# Fitting a minibinder to a Collinsella DUF956 protein

## The starting interface

Our starting design was a helical minibinder of 69 residues, set against a DUF956 family protein from Collinsella, or possibly one domain of it. Every structure and binding outcome here came from computed predictions, not from measurement.

The target sequence: MAAKRDEGMLNAKVELAVQASVSAGVLLPRRGLLLAGERGVEFRARDGRGYIQIPWEHVGCVRVDLYGRTVRGVEFAVEDNRRFMFLVSDGVELVRLLNRRLGRAKLVPARHALSALQRK

The starting binder: MTEEELYEYIKNATEEERDRFGAENRGDPELYRIFKRAYKKWLREEIEYAERNGDEERARNAYFRLLLQ

This is the structural model for those sequences.
Amino acid sequence: MAAKRDEGMLNAKVELAVQASVSAGVLLPRRGLLLAGERGVEFRARDGRGYIQIPWEHVGCVRVDLYGRTVRGVEFAVEDNRRFMFLVSDGVELVRLLNRRLGRAKLVPARHALSALQRK
Amino acid sequence: MTEEELYEYIKNATEEERDRFGAENRGDPELYRIFKRAYKKWLREEIEYAERNGDEERARNAYFRLLLQ
């Protein structure tokens, strides 16, 4: 059975768009846009090569990287032991949207995910 | 209930009790507004206390709660 994932847009109506970088397990993050809407979040790389779609129902937990009073990023933990870490340029509104869509119980303030990305 | 009385309730409540109070009283705009004001005041004081004592986790948790208000 072919995957039901739409290779086009995840959301019909985008409610928030922020500039973001995603870690793909390498030292240099890939830049793009993180789009949030009625179905979930979608990352679109600036170079047009590939994207990530995370429906809300696939999100188990979001770790919010709070450094002092700055939201530096969010890490989505999804099923199948997969994680997507996004560094974002405007994190407060994103976190408030995530709270509305997922509920506070799924949002955890943490620093460990970003520390792993920031190589000492 | 006055803002001062709500502040004292918040100070002595658990996190779950605070959340329940807000949820149960959304239908009373006057009370909810005063509750939110008292809750934010308490959270700001919590952050300051935690920062003064070097309790980074406590400060981060309180700020996270304030951010979501």
């Amino acid at each position: 059975m072919a995957a039901k994932r739409d290779e086009g847009m995840l959301n019909a109506k985008v409610e928030l768009a922020v500039q973001a970088s995603v870690s793909a397990g390498v030292l240099l993050p890939r830049r793009g846009l993180l789009l949030a809407g009625e179905r979930g979040v979608e990352f679109r790389a600036r170079d047009g090569r590939g994207y990530i779609q995370i429906p809300w129902e696939h999100v188990g937990c979001v770790r919010v990287d709070l450094y002092g009073r700055t939201v530096r990023g969010v890490e989505f933990a999804v099923e199948d032991n997969r994680r997507f870490m996004f560094l974002v340029s405007d994190g407060v509104e994103l976190v408030r949207l995530l709270n509305r869509r997922l509920g506070r119980a799924k949002l955890v303030p943490a620093r460990h995910a970003l520390s792993a990305l920031q190589r000492k | 209930m006055t803002e001062e009385e709500l502040y004292e309730y918040i100070k002595n409540a658990t996190e779950e009790e605070r959340d329940r109070f807000g949820a149960e009283n959304r239908g009373d705009p006057e009370l909810y507004r005063i509750f939110k004001r008292a809750y934010k005041k308490w959270l700001r004081e919590e952050i300051e206390y935690a920062e003064r004592n070097g309790d980074e986790e406590r400060a981060r948790n309180a700020y996270f709660r304030l951010l979501l208000q």

The binder sat mainly on its fourth helix. There Phe64 lay against a hydrophobic patch formed by the target's Val64, Leu66, Leu107 and Pro109, with binder Arg60 and Tyr63 alongside. Binder Leu67 and Leu68 reached a target helix, at Val92 and Asn99 respectively. Around the edge, binder Asp19, Glu51 and Glu56 formed salt bridges with target Arg104, Arg69 and Arg111, while binder Arg65 and Arg60 sat near the like charges of Arg104 and Arg111.

Each step was made on the best design so far, which we'll call the template, and compared with it.

## Around the target's Arg104

We began with R65N, in the fourth helix, and computed binding went up. The binder's arginine had rested against target Arg104, positive beside positive. Asparagine replaced that with a hydrogen bond, so a likely repulsion became a polar partnership. Binder Asn61 also gained a hydrogen bond to Arg104, and binder Leu68 picked up target Val95 and Arg96. This became the template.

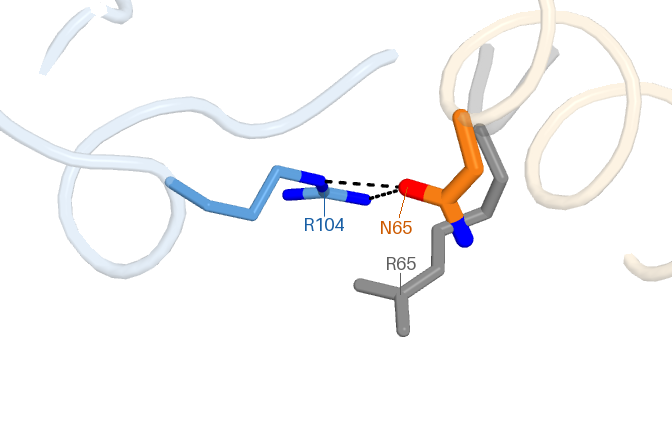
R65N beside target Arg104, with the old side chain in gray, the new one in orange and target residues in blue. These views use one predicted model apiece and draw its polar contacts as dashes; the text counts only contacts that most of the models share.

Next came E15D+Q69I, which was predicted to be beneficial. In the binder's second helix, Glu15 had only grazed target Arg104, whereas the shorter aspartate settled against it in a salt bridge. Binder Asp19 now leaned on Arg104 too and hydrogen-bonded to target Asn99. Position 69, at the binder's tail, made no lasting contact with either side chain. That pointed toward Asp15, though this step could not separate the changes. Both were carried forward.

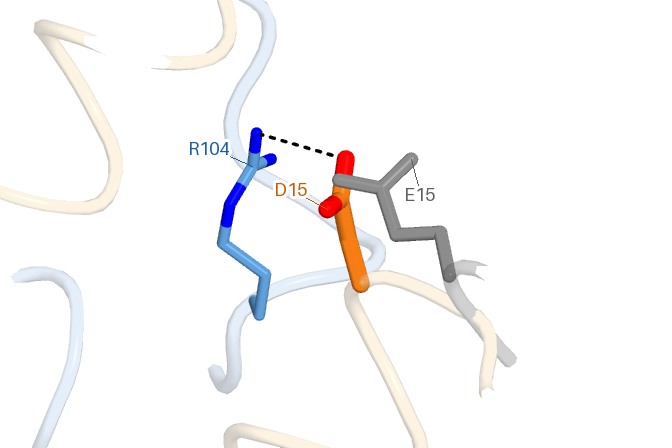
E15D, shown with target Arg104.

With E16W+D19Q, predicted binding was reduced. Binder Glu16 had touched target Ala105, but the bulky tryptophan found no steady partner. Gln19 stayed against target Arg104 without the hydrogen bond to Asn99, and binder Asp15 lost its salt bridge. Removing two acids beside an arginine plausibly loosened this edge, and the template stayed as it was.

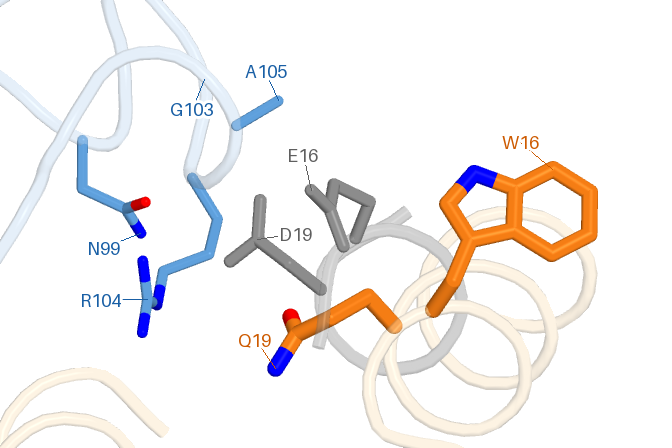
E16W+D19Q, with target Asn99, Gly103, Arg104 and Ala105.

## The hydrophobic patch and its rim

Back on the fourth helix, F64L sent computed binding sharply down. The template's phenylalanine spanned target Val64, Leu66, Val95, Arg104, Leu107 and Pro109, and leucine kept only Arg104 and Pro109. The salt bridge from binder Asp15 and the hydrogen bond from Asp19 went as well. In these surroundings, the smaller side chain apparently left the patch poorly covered, so phenylalanine stayed.

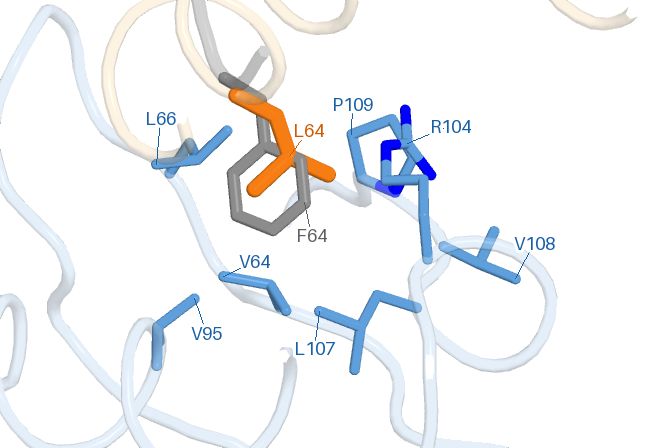
F64L among target Val64, Leu66, Val95, Arg104, Leu107, Val108 and Pro109.

What about a larger ring? F64W was predicted to be deleterious. Tryptophan covered much of the patch and reached target Val108, but let go of Val95 and Arg104. Binder Arg60 gained hydrogen bonds to the target backbone, while Asp15 and Asp19 again lost their polar links. The extra bulk may have shifted the binder at the expense of its second helix, and we kept the template.

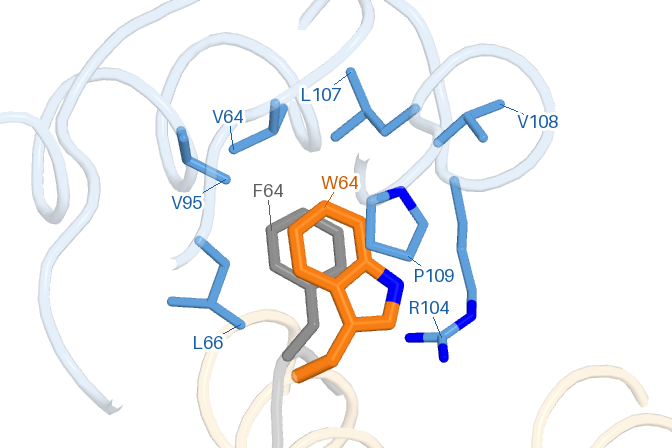
F64W, with target Val64, Leu66, Val95, Arg104, Leu107, Val108 and Pro109.

On the rim, D15Q lowered predicted binding. Where the aspartate had paired with target Arg104, the longer, uncharged glutamine made no stable contact, and binder Asp19 lost its bond to target Asn99. This single change suggested that charge, length or both mattered at position 15. Aspartate remained.

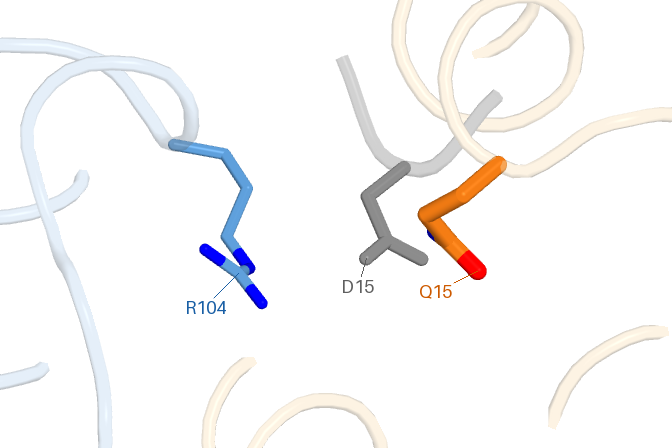
D15Q and target Arg104.

E56Q+F64D came next, and computed binding fell steeply. The binder could no longer be placed with confidence, so there were no new contacts to read. Binder Glu56 had merely brushed target Arg111, whereas Phe64 had been central. Putting a carboxylate against hydrophobic side chains is costly and seemed the likelier cause, but the changes came together and both were dropped.

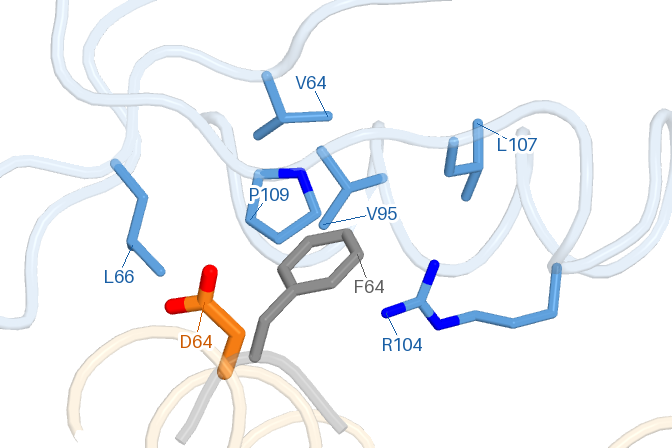
F64D laid onto the earlier design's pose, with target Val64, Leu66, Val95, Arg104, Leu107 and Pro109.

## Binder positions 64 and 67

For D19Q+L67I, predicted binding went down. Isoleucine kept the backbone hydrogen bond from binder position 67 to target Arg96 but lost leucine's contact with Val92. Gln19 again lacked the bond to target Asn99, and binder Asp15 again parted from Arg104. Those losses had now accompanied both variants containing D19Q, which cast suspicion on it without isolating it. Neither change was kept.

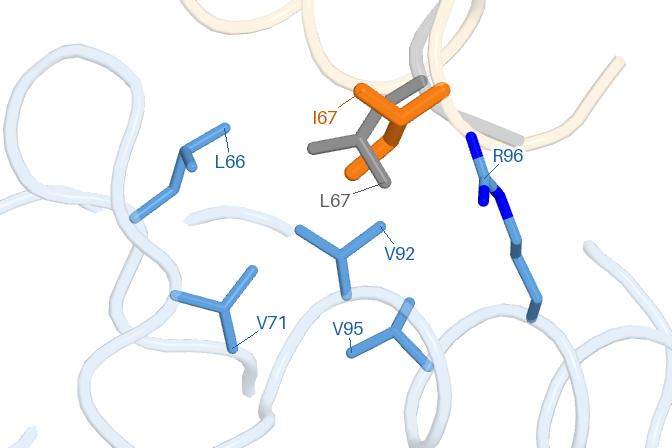
L67I near target Leu66, Val71, Val92, Val95 and Arg96.

The pairing F64L+L67I was predicted to be neutral. Binder Leu64 touched target Arg104, Leu107 and Pro109, still less of the patch than phenylalanine had covered. Binder Ile67, however, held target Val92 and added Arg69, while binder Tyr63 reached target Gly68. The template did not change, but notice what had happened: a change at 67 had offset the heavy predicted cost of F64L alone.

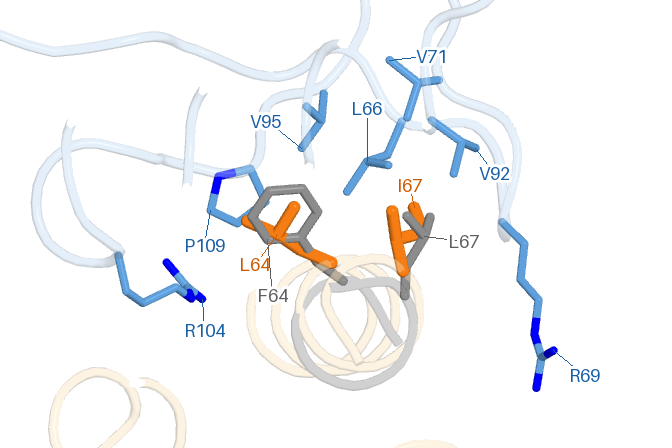
F64L+L67I, with target Leu66, Arg69, Val71, Val92, Val95, Arg104 and Pro109.

Then came F64L+L67V, and predicted binding improved. Binder Val67 kept target Val92 and the backbone bond to Arg96, and added Arg69. Binder Leu64 gave up phenylalanine's contacts with Val95 and Pro109, but now lay against target Val64, Leu66, Arg104, Leu107 and Val108. Farther along the helix, binder Glu57 formed a salt bridge with target Arg111, and Arg60 hydrogen-bonded to that residue's backbone.

Why should the same leucine fare so differently? One reading is that a smaller side chain, one helical turn away, let the helix settle so that leucine could reach the patch. Valine was never tried without Leu64, so the gain belonged to the pair, which became the template.

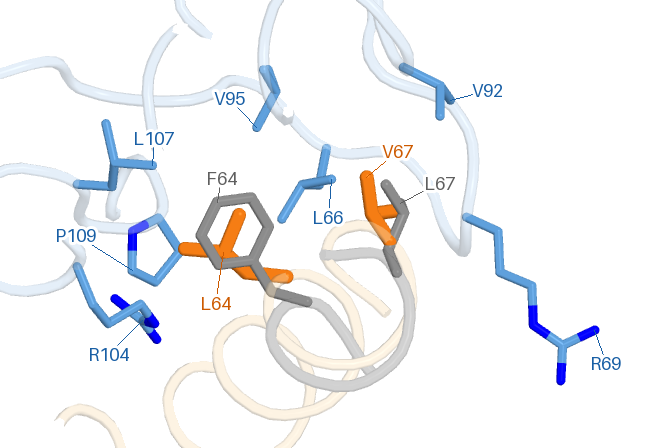
F64L+L67V, with target Leu66, Arg69, Val92, Val95, Arg104, Leu107 and Pro109.

On that template, N61W+L64F was predicted to be strongly deleterious, and no reliable binding arrangement emerged. Tryptophan replaced the binder asparagine that had hydrogen-bonded to target Arg104, and phenylalanine returned to the patch, now with Val67 as its neighbour. Two large rings may have crowded the surface, but we could not apportion the blame, and both were set aside.

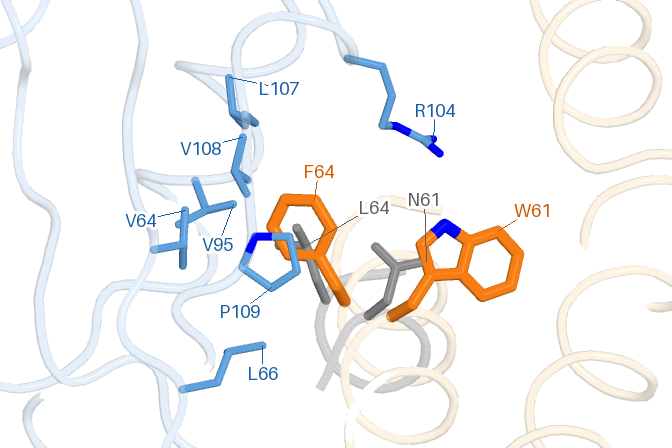
N61W+L64F, with target Val64, Leu66, Val95, Arg104, Leu107, Val108 and Pro109.

## Along the second and fourth helices

E16D left computed binding essentially unchanged. Binder Glu16 had rested on target Ala105, while the shorter aspartate only skimmed Ala105 and Arg104. The charge was preserved and the weakened contact evidently mattered little. Glutamate stayed in the template.

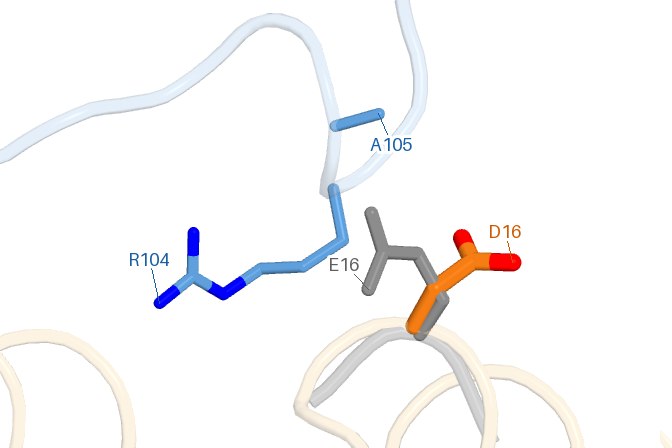
E16D next to target Arg104 and Ala105.

After E57Y+L68Q, predicted binding was greatly reduced, and the binder's position became uncertain. Tyrosine removed the acid that had paired with target Arg111. Glutamine put a polar amide where binder Leu68 had nestled among target Val95, Arg96, Asn99 and Leu107. Either loss could have been responsible, and neither change went forward.

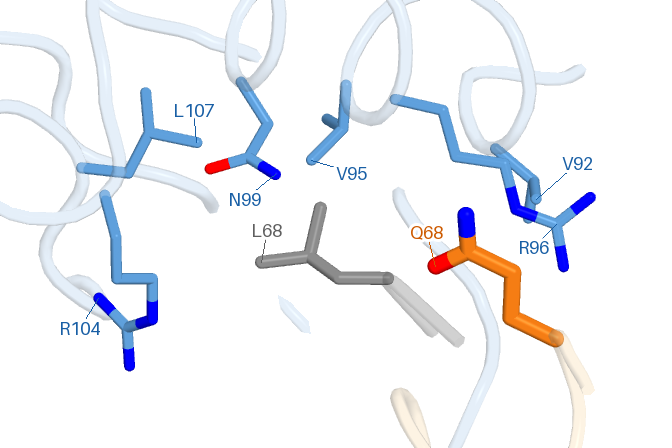
L68Q laid onto the earlier design's pose, with target Val92, Val95, Arg96, Asn99, Arg104 and Leu107.

D15E lengthened the binder's acid by one carbon, and computed binding dropped markedly. Glutamate still formed the salt bridge with target Arg104, but no longer lay snugly against it. Binder Glu16 lost target Ala105, Asp19 lost Asn99, and Glu57 lost Arg111. So charge alone was not enough, and the longer side chain may have nudged the binder out of position. This supported the earlier suspicion that E15D had helped, and aspartate was retained.

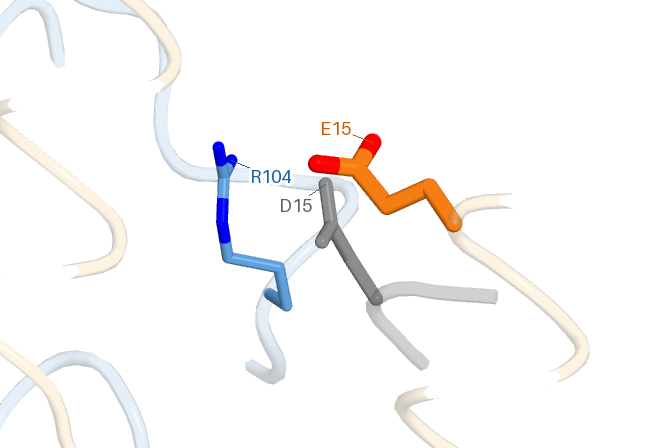
D15E beside target Arg104.

The change L68F brought a large fall in predicted binding, with no trustworthy placement of the binder. Leucine had fitted between target Val95 and Leu107 and the side chains of Arg96 and Asn99. Phenylalanine is hydrophobic too, so the trouble was presumably the size or shape of its rigid ring. Leucine stayed.

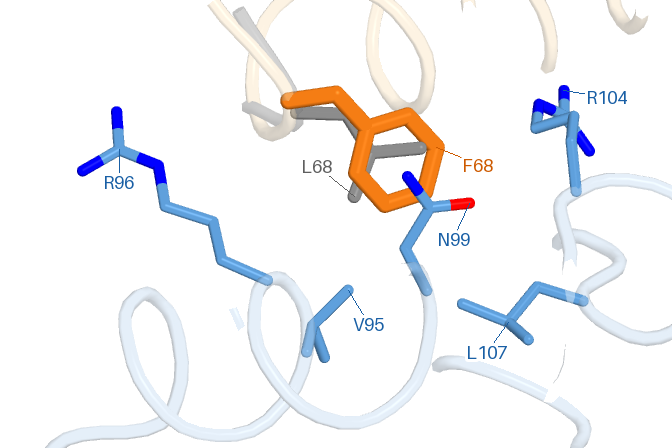
L68F, with target Val95, Arg96, Asn99, Arg104 and Leu107.

With L64I, computed binding went down. Isoleucine touched much the same patch, trading target Leu107 for Pro109, but binder Glu57 and Arg60 both lost their bonds to target Arg111. The two side chains are equal in size, so branching closer to the backbone may have altered how the helix sat. The template kept leucine.

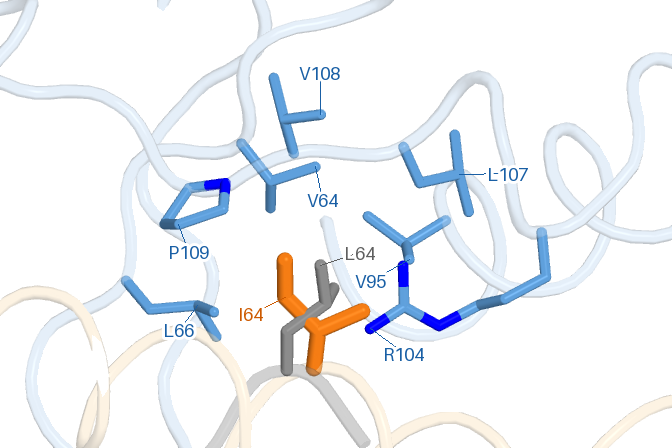
L64I among target Val64, Leu66, Val95, Arg104, Leu107, Val108 and Pro109.

N65Y was predicted to be highly deleterious, and the complex could not be modelled with confidence. Binder Asn65 had offered target Arg104 a compact hydrogen-bonding partner. Tyrosine can hydrogen-bond too, but only at the far end of a large ring. Like the original arginine, it may have been too big for this spot, and it was not adopted.

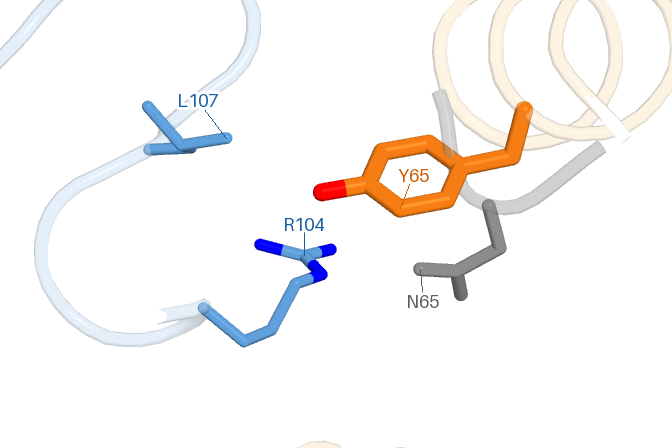
N65Y laid onto the earlier design's pose, with target Arg104 and Leu107.

For N65S+L68N, computed binding plunged, and the binder had no dependable placement. Serine may have been too short to reproduce Asn65's bond to target Arg104, while asparagine at 68 removed leucine's hydrophobic surface from beside target Val95 and Leu107. Their separate effects remained unknown, and the template stood.

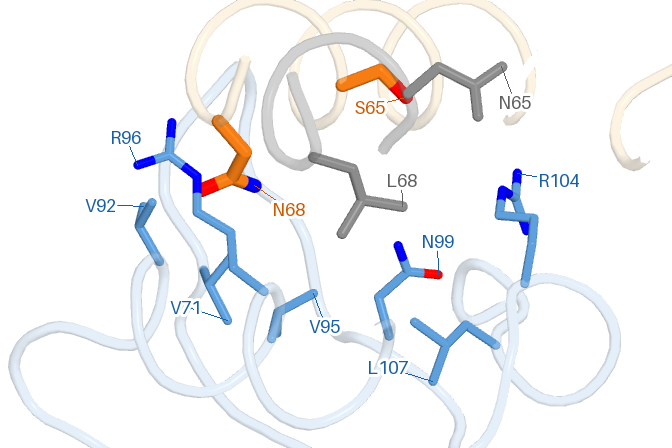
N65S+L68N laid onto the earlier design's pose, with target Val71, Val92, Val95, Arg96, Asn99, Arg104 and Leu107.

## What this target wants from a binder

The best design overall was the template produced by F64L+L67V, which carried E15D+F64L+R65N+L67V+Q69I relative to the start. Its predicted binding was far better than the starting design's, and its interface was modelled confidently.

Its sequence: MTEEELYEYIKNATDEERDRFGAENRGDPELYRIFKRAYKKWLREEIEYAERNGDEERARNAYLNLVLI

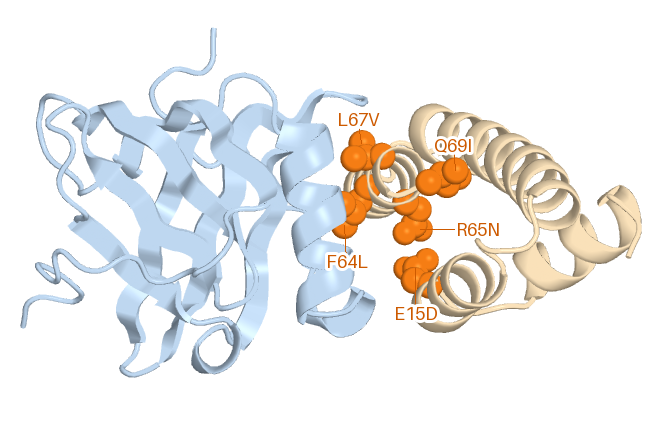
The whole final complex, with the target in pale blue, the binder in pale orange and side chains that differ from the start as orange spheres.

At the centre, the predictions favored closely fitted aliphatic side chains: binder Leu64 on the patch around target Val64, Leu66 and Leu107, Val67 by target Val92, and Leu68 against target Val95 and Leu107. Positions 64 and 67 had to be chosen together, since leucine at 64 paid off only beside valine.

Around that centre, they favored compact acidic or polar partners for the target's arginines. Binder Asp15, Asp19, Asn61 and Asn65 surrounded target Arg104, with Asp19 also bonding to Asn99, while binder Glu57 and Arg60 held target Arg111. Position 16 accepted either acid, but position 15 preferred aspartate to both glutamate and glutamine.

The predictions argued against arginine at binder position 65, large rings at 65 or 68, and tryptophan or isoleucine at 64. Polar side chains at 64 or 68 also looked best avoided, though they were only tried alongside other changes.